Mutational analysis of a minibinder designed against a Sutterella methyltransferase

The target was a methyltransferase from Sutterella.

Target sequence: MRLVGGIWRRTPLAVADLGGLRPTPERVRETVFDWLSHLFGTFEGRAALDLFAGSGALGLEAVSRGMAELDAVERDKLQARNILQTVSKLSAGDVVRVHGEDAFGFLSRTTESYDVIFIDPPFALNLQDEAIRKALPRLKAEGILYVERTGARTTEALLNELGLVRLRSTSAGQVDCELLARKASLMAGLAREEKPPKRNMRRERNKEQRE

Starting binder sequence: MSRRGRRRERALRKFIRLVREQAGRFPEGTGNQMIFAVDHLEEAIEDYEDDGDEEELRDRAEKILAFFEKFEKQLPKRYRRQARRIVEALERAL

Predicted complex (target, then binder):
Amino acid sequence: MRLVGGIWRRTPLAVADLGGLRPTPERVRETVFDWLSHLFGTFEGRAALDLFAGSGALGLEAVSRGMAELDAVERDKLQARNILQTVSKLSAGDVVRVHGEDAFGFLSRTTESYDVIFIDPPFALNLQDEAIRKALPRLKAEGILYVERTGARTTEALLNELGLVRLRSTSAGQVDCELLARKASLMAGLAREEKPPKRNMRRERNKEQRE
Amino acid sequence: MSRRGRRRERALRKFIRLVREQAGRFPEGTGNQMIFAVDHLEEAIEDYEDDGDEEELRDRAEKILAFFEKFEKQLPKRYRRQARRIVEALERAL
């Protein structure tokens, strides 16, 4: 696994071989960061939280592309040490803070707020909905949540409950990724609704009107 | 396409050109977001050219208006008059 863009592109990342766990594909990371770049207009001065950091791929990519601050949270001590070694190798200690602790514990104690929060928990734990709820108080008003799932997207019911809108989504292999923002955010005006094929578009509108 | 639809399309394209000309007068990140917003509007116009769906074009343009309205409120005071002119130009195009 390696960083795909920015000043640290092609830097290899240490990945624990735990079997069954797969990192976010490079193609997905390229797409997501292209979207974030356009949505934010610039990464300069922005803060990121990598709530389930793993190898650090998402958070370190954000800094590689110019975000000013990163908090990377990883409860596994060996994996957190691997992130620290990468940060040292890149001379990024002024920008990156690594926290060897539980994600929900970190959220309960931090007073920081973030422009982007990456929510990519181990899929077997099914923690995405709870993580969204607990991370939302730490998201800036114009901030963006990245949420990764397997085989699913955040339900419309939960989005409506939390006052969120989906800005973008993509799928690659087993990975489903989405960017979410507050409905009150200026980002909401940049949401791109998925379009069914033109033949199906009339049927989908008719169903929605009846409901 | 209807005559009204053609007038709206032309007005929206004129608005897009205005924003692209004015974006450089804002901070770079701010100007980039403005460009991205009108790129979205241009996509909506292109979709309208393909399918003639005036309701969808209007709905997507209204979302872009909402973006510029919120954008105006968040800018430093020295940029708000320029941003307000942009909002008014889009309102007139709708």

All structures were computer models, and effects on binding were predicted from their interfaces rather than measured.

The first variant changed binder glutamine 33 to glutamate. In the starting design, the initial template, this helix 2 residue hydrogen-bonded to the backbone of target Leu39 and lay against target Phe40. Benchmarked against the template, the variant ranked far lower for predicted binding and was discarded. It could not be placed reliably on the target, possibly because glutamate cannot donate a hydrogen bond as the glutamine amide can, and brings a charge beside nonpolar residues.

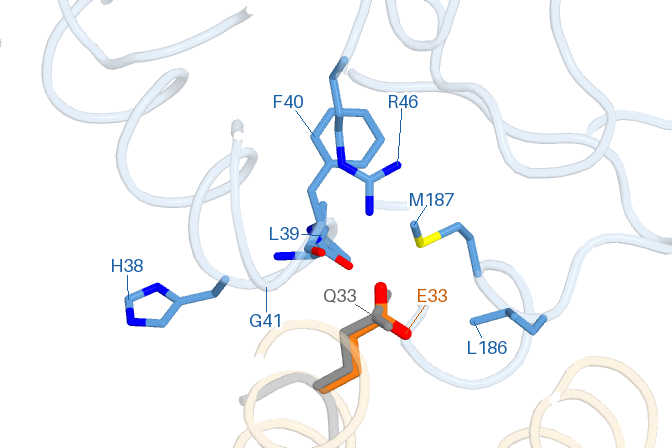
Glutamine 33 (gray) to glutamate (orange), overlaid on the template pose, with target residues including Leu39 and Phe40 in blue. Dashes in these pictures mark polar contacts in a single prediction; the text follows the consensus of the predictions, so the two can differ.

Binder aspartate 47, a helix 2 residue without a persistent target contact, was mutated to glutamate. The predicted verdict for binding was essentially no change, and the template was kept. Glu47 likewise found no stable partner, and a salt bridge between binder Glu56 and target Lys195 disappeared at no evident cost.

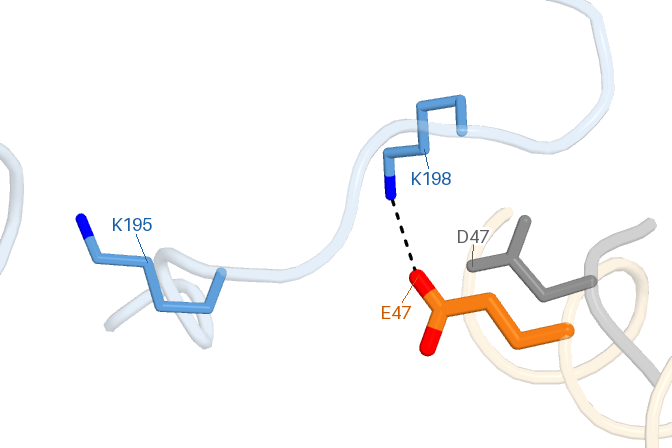
Aspartate 47 to glutamate, with target Lys195 and Lys198.

In binder helix 3, phenylalanine 71, which did not consistently touch the target, was changed to leucine. For binding, the mutation was predicted to be beneficial, and the variant became the template. Leu71 packed against target Leu186, and binder Lys70 gained packing against target Ser185. The smaller aliphatic side chain probably fitted this hydrophobic spot more readily than the ring had.

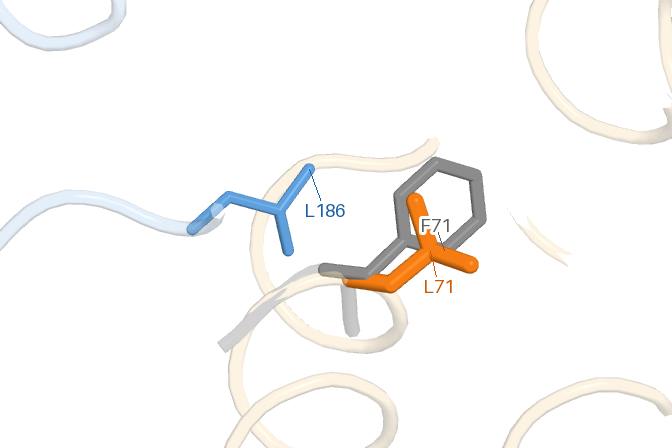
Phenylalanine 71 to leucine, with target Leu186.

Binder aspartate 50, in helix 2, was mutated to arginine. Its backbone had formed a hydrogen bond with target Arg202. The variant ranked about equally with the template for predicted binding and was not adopted. Arg50 made no lasting contact, suggesting that the backbone bond had contributed little.

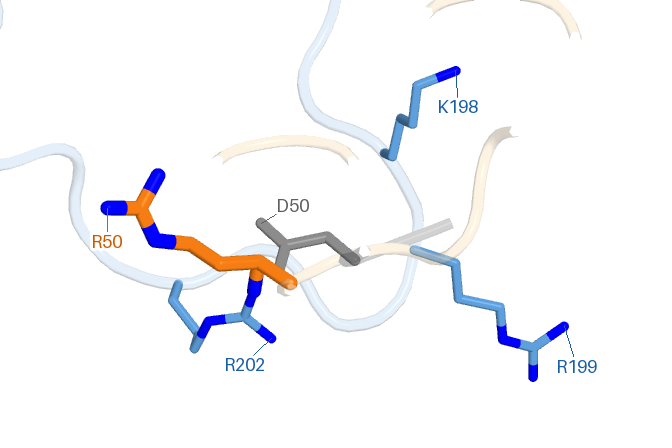
Aspartate 50 to arginine, with target Lys198, Arg199 and Arg202.

Binder phenylalanine 36, which rested against target His38, Leu39 and Leu190 from helix 2, was changed to tyrosine. With this mutation, the computed verdict for binding was improvement, and it was carried forward. Tyr36 preserved the ring packing and added a hydrogen bond to target Arg168, so its hydroxyl probably supplied a polar partner at the edge of a hydrophobic patch. Elsewhere, binder His40 gained a hydrogen bond to target Arg168, binder Asp50 a salt bridge to target Arg202, and binder Lys70 packing against target Ala184, although binder Leu71 lost its packing against target Leu186.

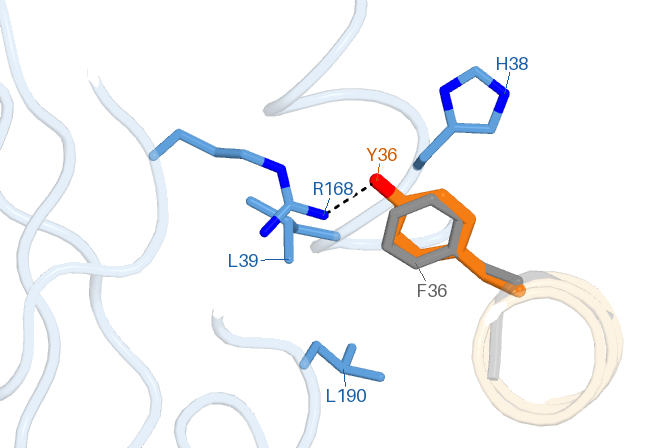
Phenylalanine 36 to tyrosine, with target His38, Leu39, Arg168 and Leu190.

Three binder mutations were then combined: glutamine 33 to leucine, tyrosine 36 to phenylalanine and lysine 70 to histidine. Gln33 had engaged target Leu39 and Phe40, Tyr36 had made the contacts just described, and Lys70 had lain along target Ala184, Ser185 and Leu186. The combination was predicted to be strongly detrimental to binding and was dropped. No dependable complex was obtained. The mutations removed groups that had hydrogen-bonded to target Leu39 and Arg168, a plausible cause, but their shares of the loss could not be separated.

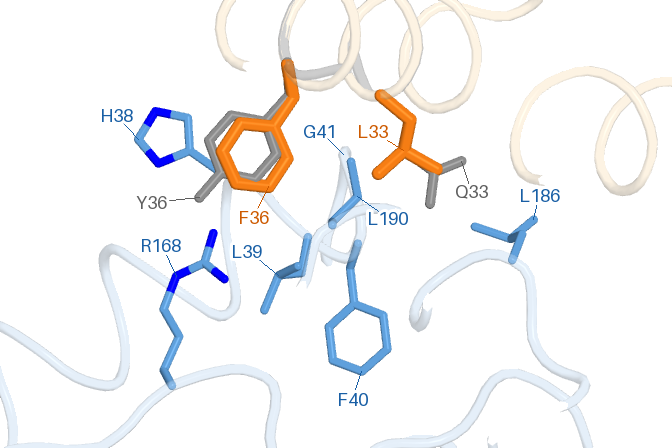
Tyrosine 36 to phenylalanine and glutamine 33 to leucine, overlaid on the template pose, with target residues including Leu39, Phe40 and Arg168.

Binder aspartate 47, which by now leaned on target Lys198, was mutated to leucine. Compared with the template, the variant ranked far lower for predicted binding and was rejected. Its position on the target was uncertain. Because glutamate had been tolerated here, negative charge near this basic stretch of the target appeared to matter more than side-chain length.

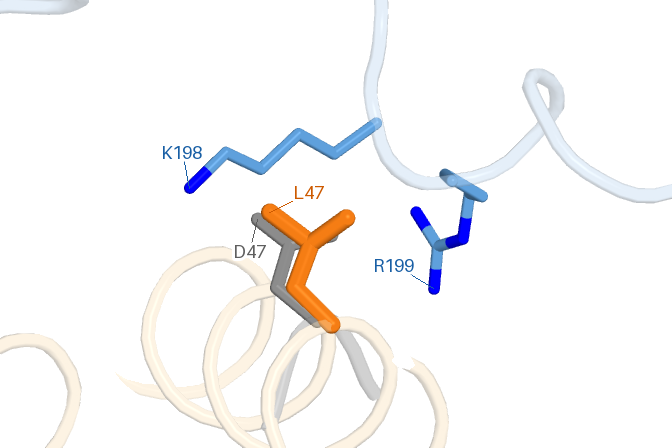
Aspartate 47 to leucine, overlaid on the template pose, with target Lys198 and Arg199.

Another variant changed binder glutamate 46 to valine, phenylalanine 67 to leucine and lysine 70 to glutamate. Glu46 had no regular partner, whereas in helix 3 Phe67 covered target Leu186 and Leu190, and Lys70 touched target Ala184 through Leu186. The predicted verdict for binding was severe impairment, and the template stood. No credible binding mode emerged. Reduced hydrophobic coverage or the charge reversal could have been responsible, but none of the mutations was examined alone.

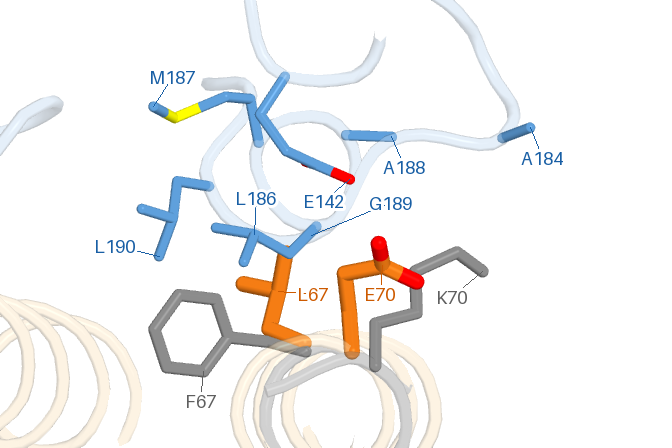
Lysine 70 to glutamate and phenylalanine 67 to leucine, overlaid on the template pose, with target residues including Glu142, Ala184, Leu186 and Leu190.

Binder histidine 40, in helix 2, was changed to valine. The histidine had hydrogen-bonded to target Arg168, Arg192 and the Leu190 backbone, and packed against the latter two residues. As far as modelled binding went, the mutation was neutral, and it was not retained. Val40 only grazed those residues. New contacts may have compensated: binder Asp47 paired with target Lys195, binder Arg60 bonded to the target Ala191 backbone, and binder Leu71 returned to target Leu186, although binder Lys70 and Gln74 lost some packing.

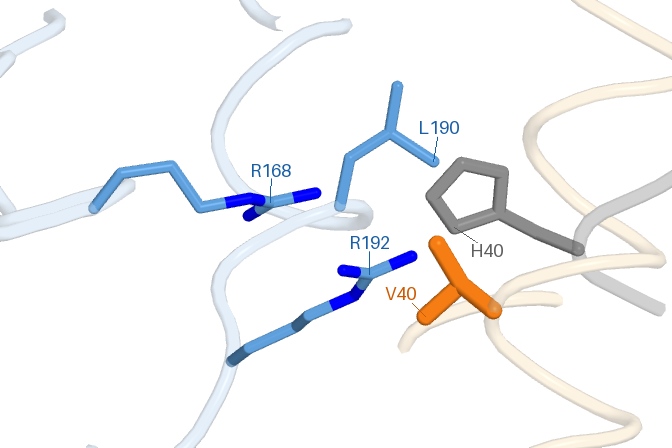
Histidine 40 to valine, with target Arg168, Leu190 and Arg192.

Binder aspartate 51, in marginal contact with target Lys198 and Arg202 from helix 2, was mutated to glutamate. The variant ranked about level with the template for predicted binding and was set aside. Glu51 held no stable contact, consistent with a conservative change at a then peripheral site.

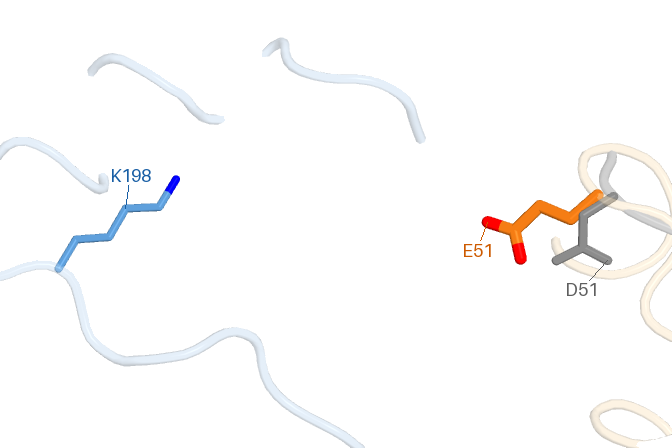
Aspartate 51 to glutamate, with target Lys198.

Binder histidine 40 to valine was next combined with two helix 3 mutations, glutamate 56 to aspartate and arginine 60 to glutamine. His40 had bonded to target Arg168, Leu190 and Arg192, Glu56 had sat near the like-charged target Glu193, and Arg60 had lacked a steady partner. The computed verdict for binding was improvement, and all three mutations entered the template. Val40 packed against target Arg192, Asp56 formed salt bridges with target Arg192 and Lys195, and Gln60 hydrogen-bonded to target Arg192 and the Ala191 backbone. Binder Glu43 switched its salt bridge from target Arg192 to Arg168, binder Asp47 paired with target Arg192, and binder Asp50 released target Arg202. Since valine alone had been neutral, the gain seemed to require one or both helix 3 mutations, perhaps through better accommodation of target Arg192.

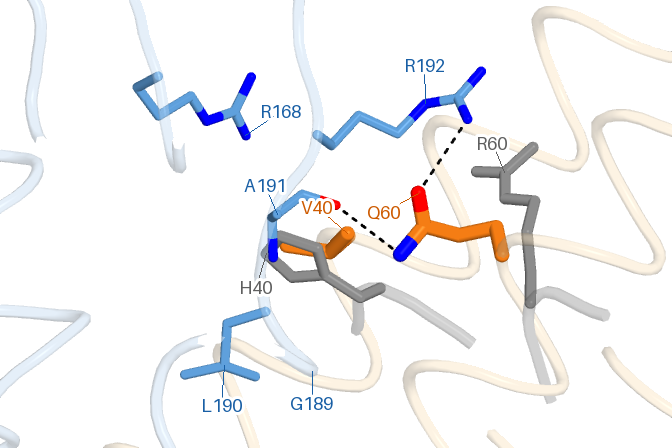
Histidine 40 to valine and arginine 60 to glutamine, with target residues including Arg168, Ala191 and Arg192.

Binder glutamine 33 to methionine, aspartate 47 to tyrosine and isoleucine 64 to tyrosine were introduced together. Gln33 had contacted target Leu39 and Phe40, Asp47 had engaged target Arg192 and Lys195, and Ile64 had brushed target Gly189 and Leu190. For binding, the set was predicted to be highly detrimental, and it was not kept. Met33 packed against target Phe40 and Leu186 without the backbone hydrogen bond, and both tyrosines made only glancing contact. Target Arg192 lost its salt bridges to binder positions 47 and 56, pairing with binder Glu43 instead, and binder Gln60 lost its bond to target Ala191. These polar losses probably contributed, although no single mutation could be blamed.

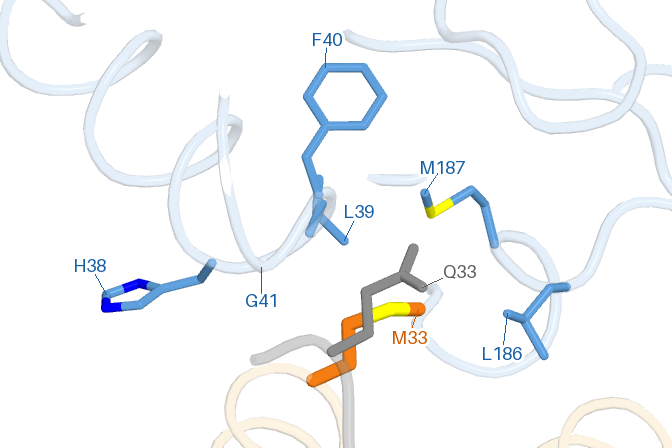
Glutamine 33 to methionine, with target residues including Leu39, Phe40 and Leu186.

A further variant changed binder glutamate 43 to threonine, aspartate 51 to leucine and leucine 71 to aspartate. Glu43 and Asp51 had formed salt bridges with target Arg168 and Lys195, respectively, and Leu71 had rested on target Leu186. Against the template, the variant ranked far lower for predicted binding and was discarded. The models gave no trustworthy placement. Removal of the acidic partners, a new charge at a hydrophobic contact, or both could have accounted for this.

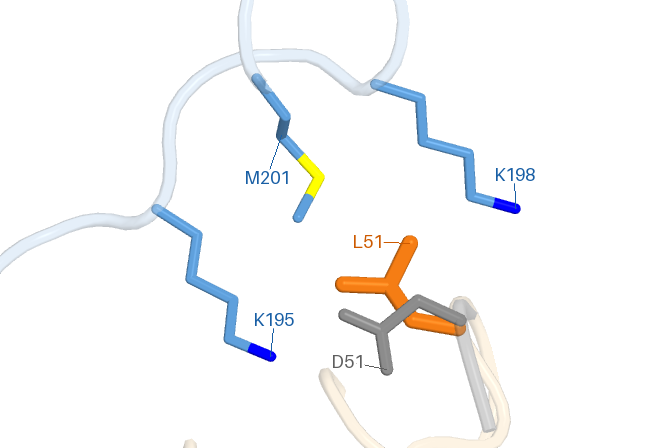
Aspartate 51 to leucine, overlaid on the template pose, with target Lys195, Lys198 and Met201.

Binder glutamate 46, a helix 2 residue with no sustained target contact, was shortened to aspartate. The predicted verdict for binding was no appreciable change, and the template was retained. Asp46 kept the charge and also stayed clear of the interface, which probably explained the result.

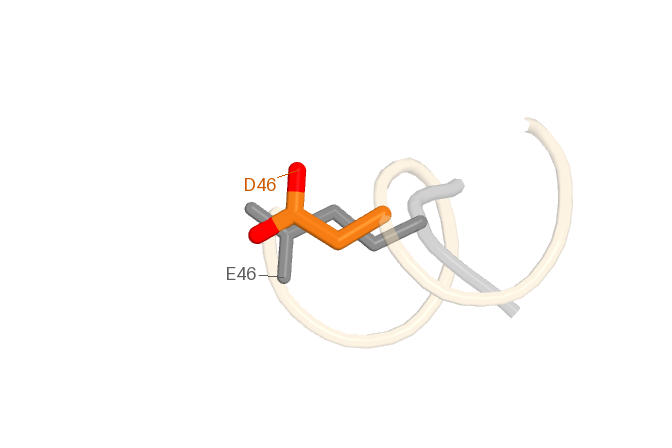
Glutamate 46 to aspartate, with no target residue near enough to be drawn.

In binder helix 4, glutamine 82, which also lacked a target partner, was mutated to alanine. In terms of computed binding, the mutation was neutral, and it was not carried forward. Ala82 formed no regular contact either, suggesting that this position lay outside the binding surface.

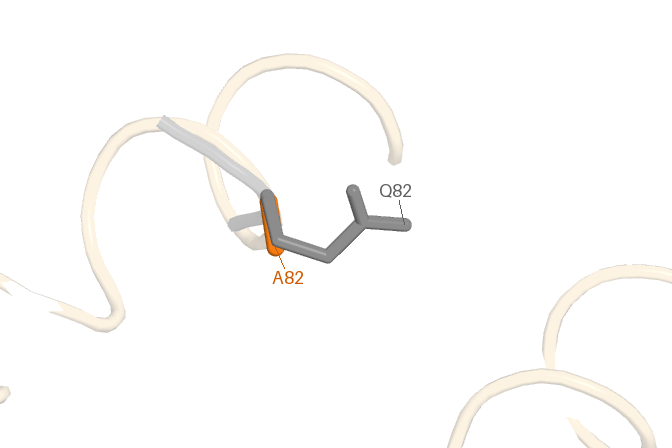
Glutamine 82 to alanine, with no target residue near enough to be drawn.

Binder glutamine 60, which hydrogen-bonded to target Arg192 and the Ala191 backbone and also packed against Arg192, was changed to leucine. Relative to the template, the variant ranked far lower for predicted binding and was rejected. Leu60 kept the packing but not the hydrogen bonds. Binder Lys63 and Phe67 left target Gly189, binder Gln33 shifted from target Phe40 to Met187, and binder Asn32 and Ile35 met target His38. Because arginine had served here even without steady contacts, the penalty may have reflected both the lost bonds and a nonpolar group unsettling the surrounding interface.

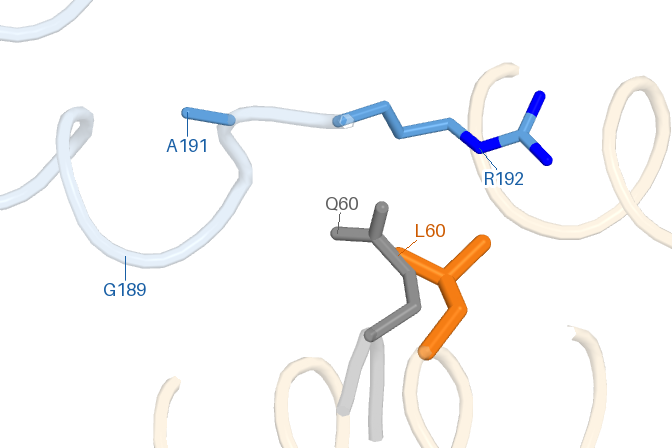
Glutamine 60 to leucine, with target Gly189, Ala191 and Arg192.

The best design carried phenylalanine 36 to tyrosine, histidine 40 to valine, glutamate 56 to aspartate, arginine 60 to glutamine and phenylalanine 71 to leucine. It ranked far above the starting design for predicted binding, and its interface was modelled with confidence.

Final binder sequence: MSRRGRRRERALRKFIRLVREQAGRFPEGTGNQMIYAVDVLEEAIEDYEDDGDEEDLRDQAEKILAFFEKLEKQLPKRYRRQARRIVEALERAL

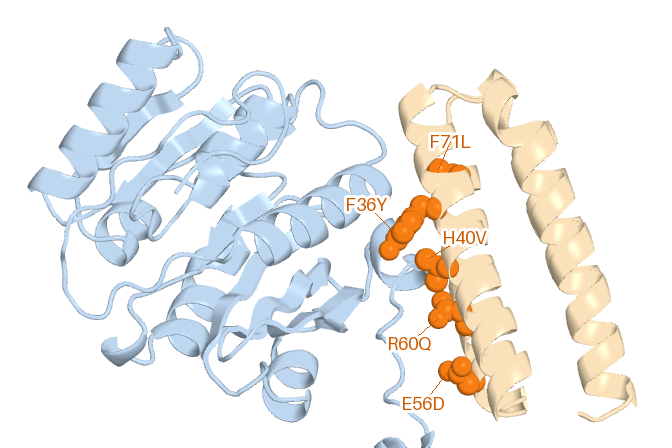
The final complex, with the target in pale blue, the binder in pale orange and side chains that differ from the start as orange spheres.

Overall, the predictions favored an interface carried by binder helices 2 and 3. Binder Tyr36, Phe67 and Leu71 supplied hydrophobic cover for target Leu39, Leu186 and Leu190, with the tyrosine also bonding to target Arg168. Polar side chains anchored the target backbone, notably binder Gln33 and Gln60, accompanied by Asn32 and Lys70. Acidic residues at binder positions 43, 47, 51, 53 and 56 complemented target Arg168, Arg192 and Lys195, while valine sufficed at position 40. Binder positions 46, 50 and 82 tolerated the single mutations tried. The predictions disfavored glutamate at binder position 33 and leucine at 47 or 60 and, on the weaker evidence of combined mutations, removing other salt-bridging acids, replacing Phe67 or Lys70, or placing a charge at 71.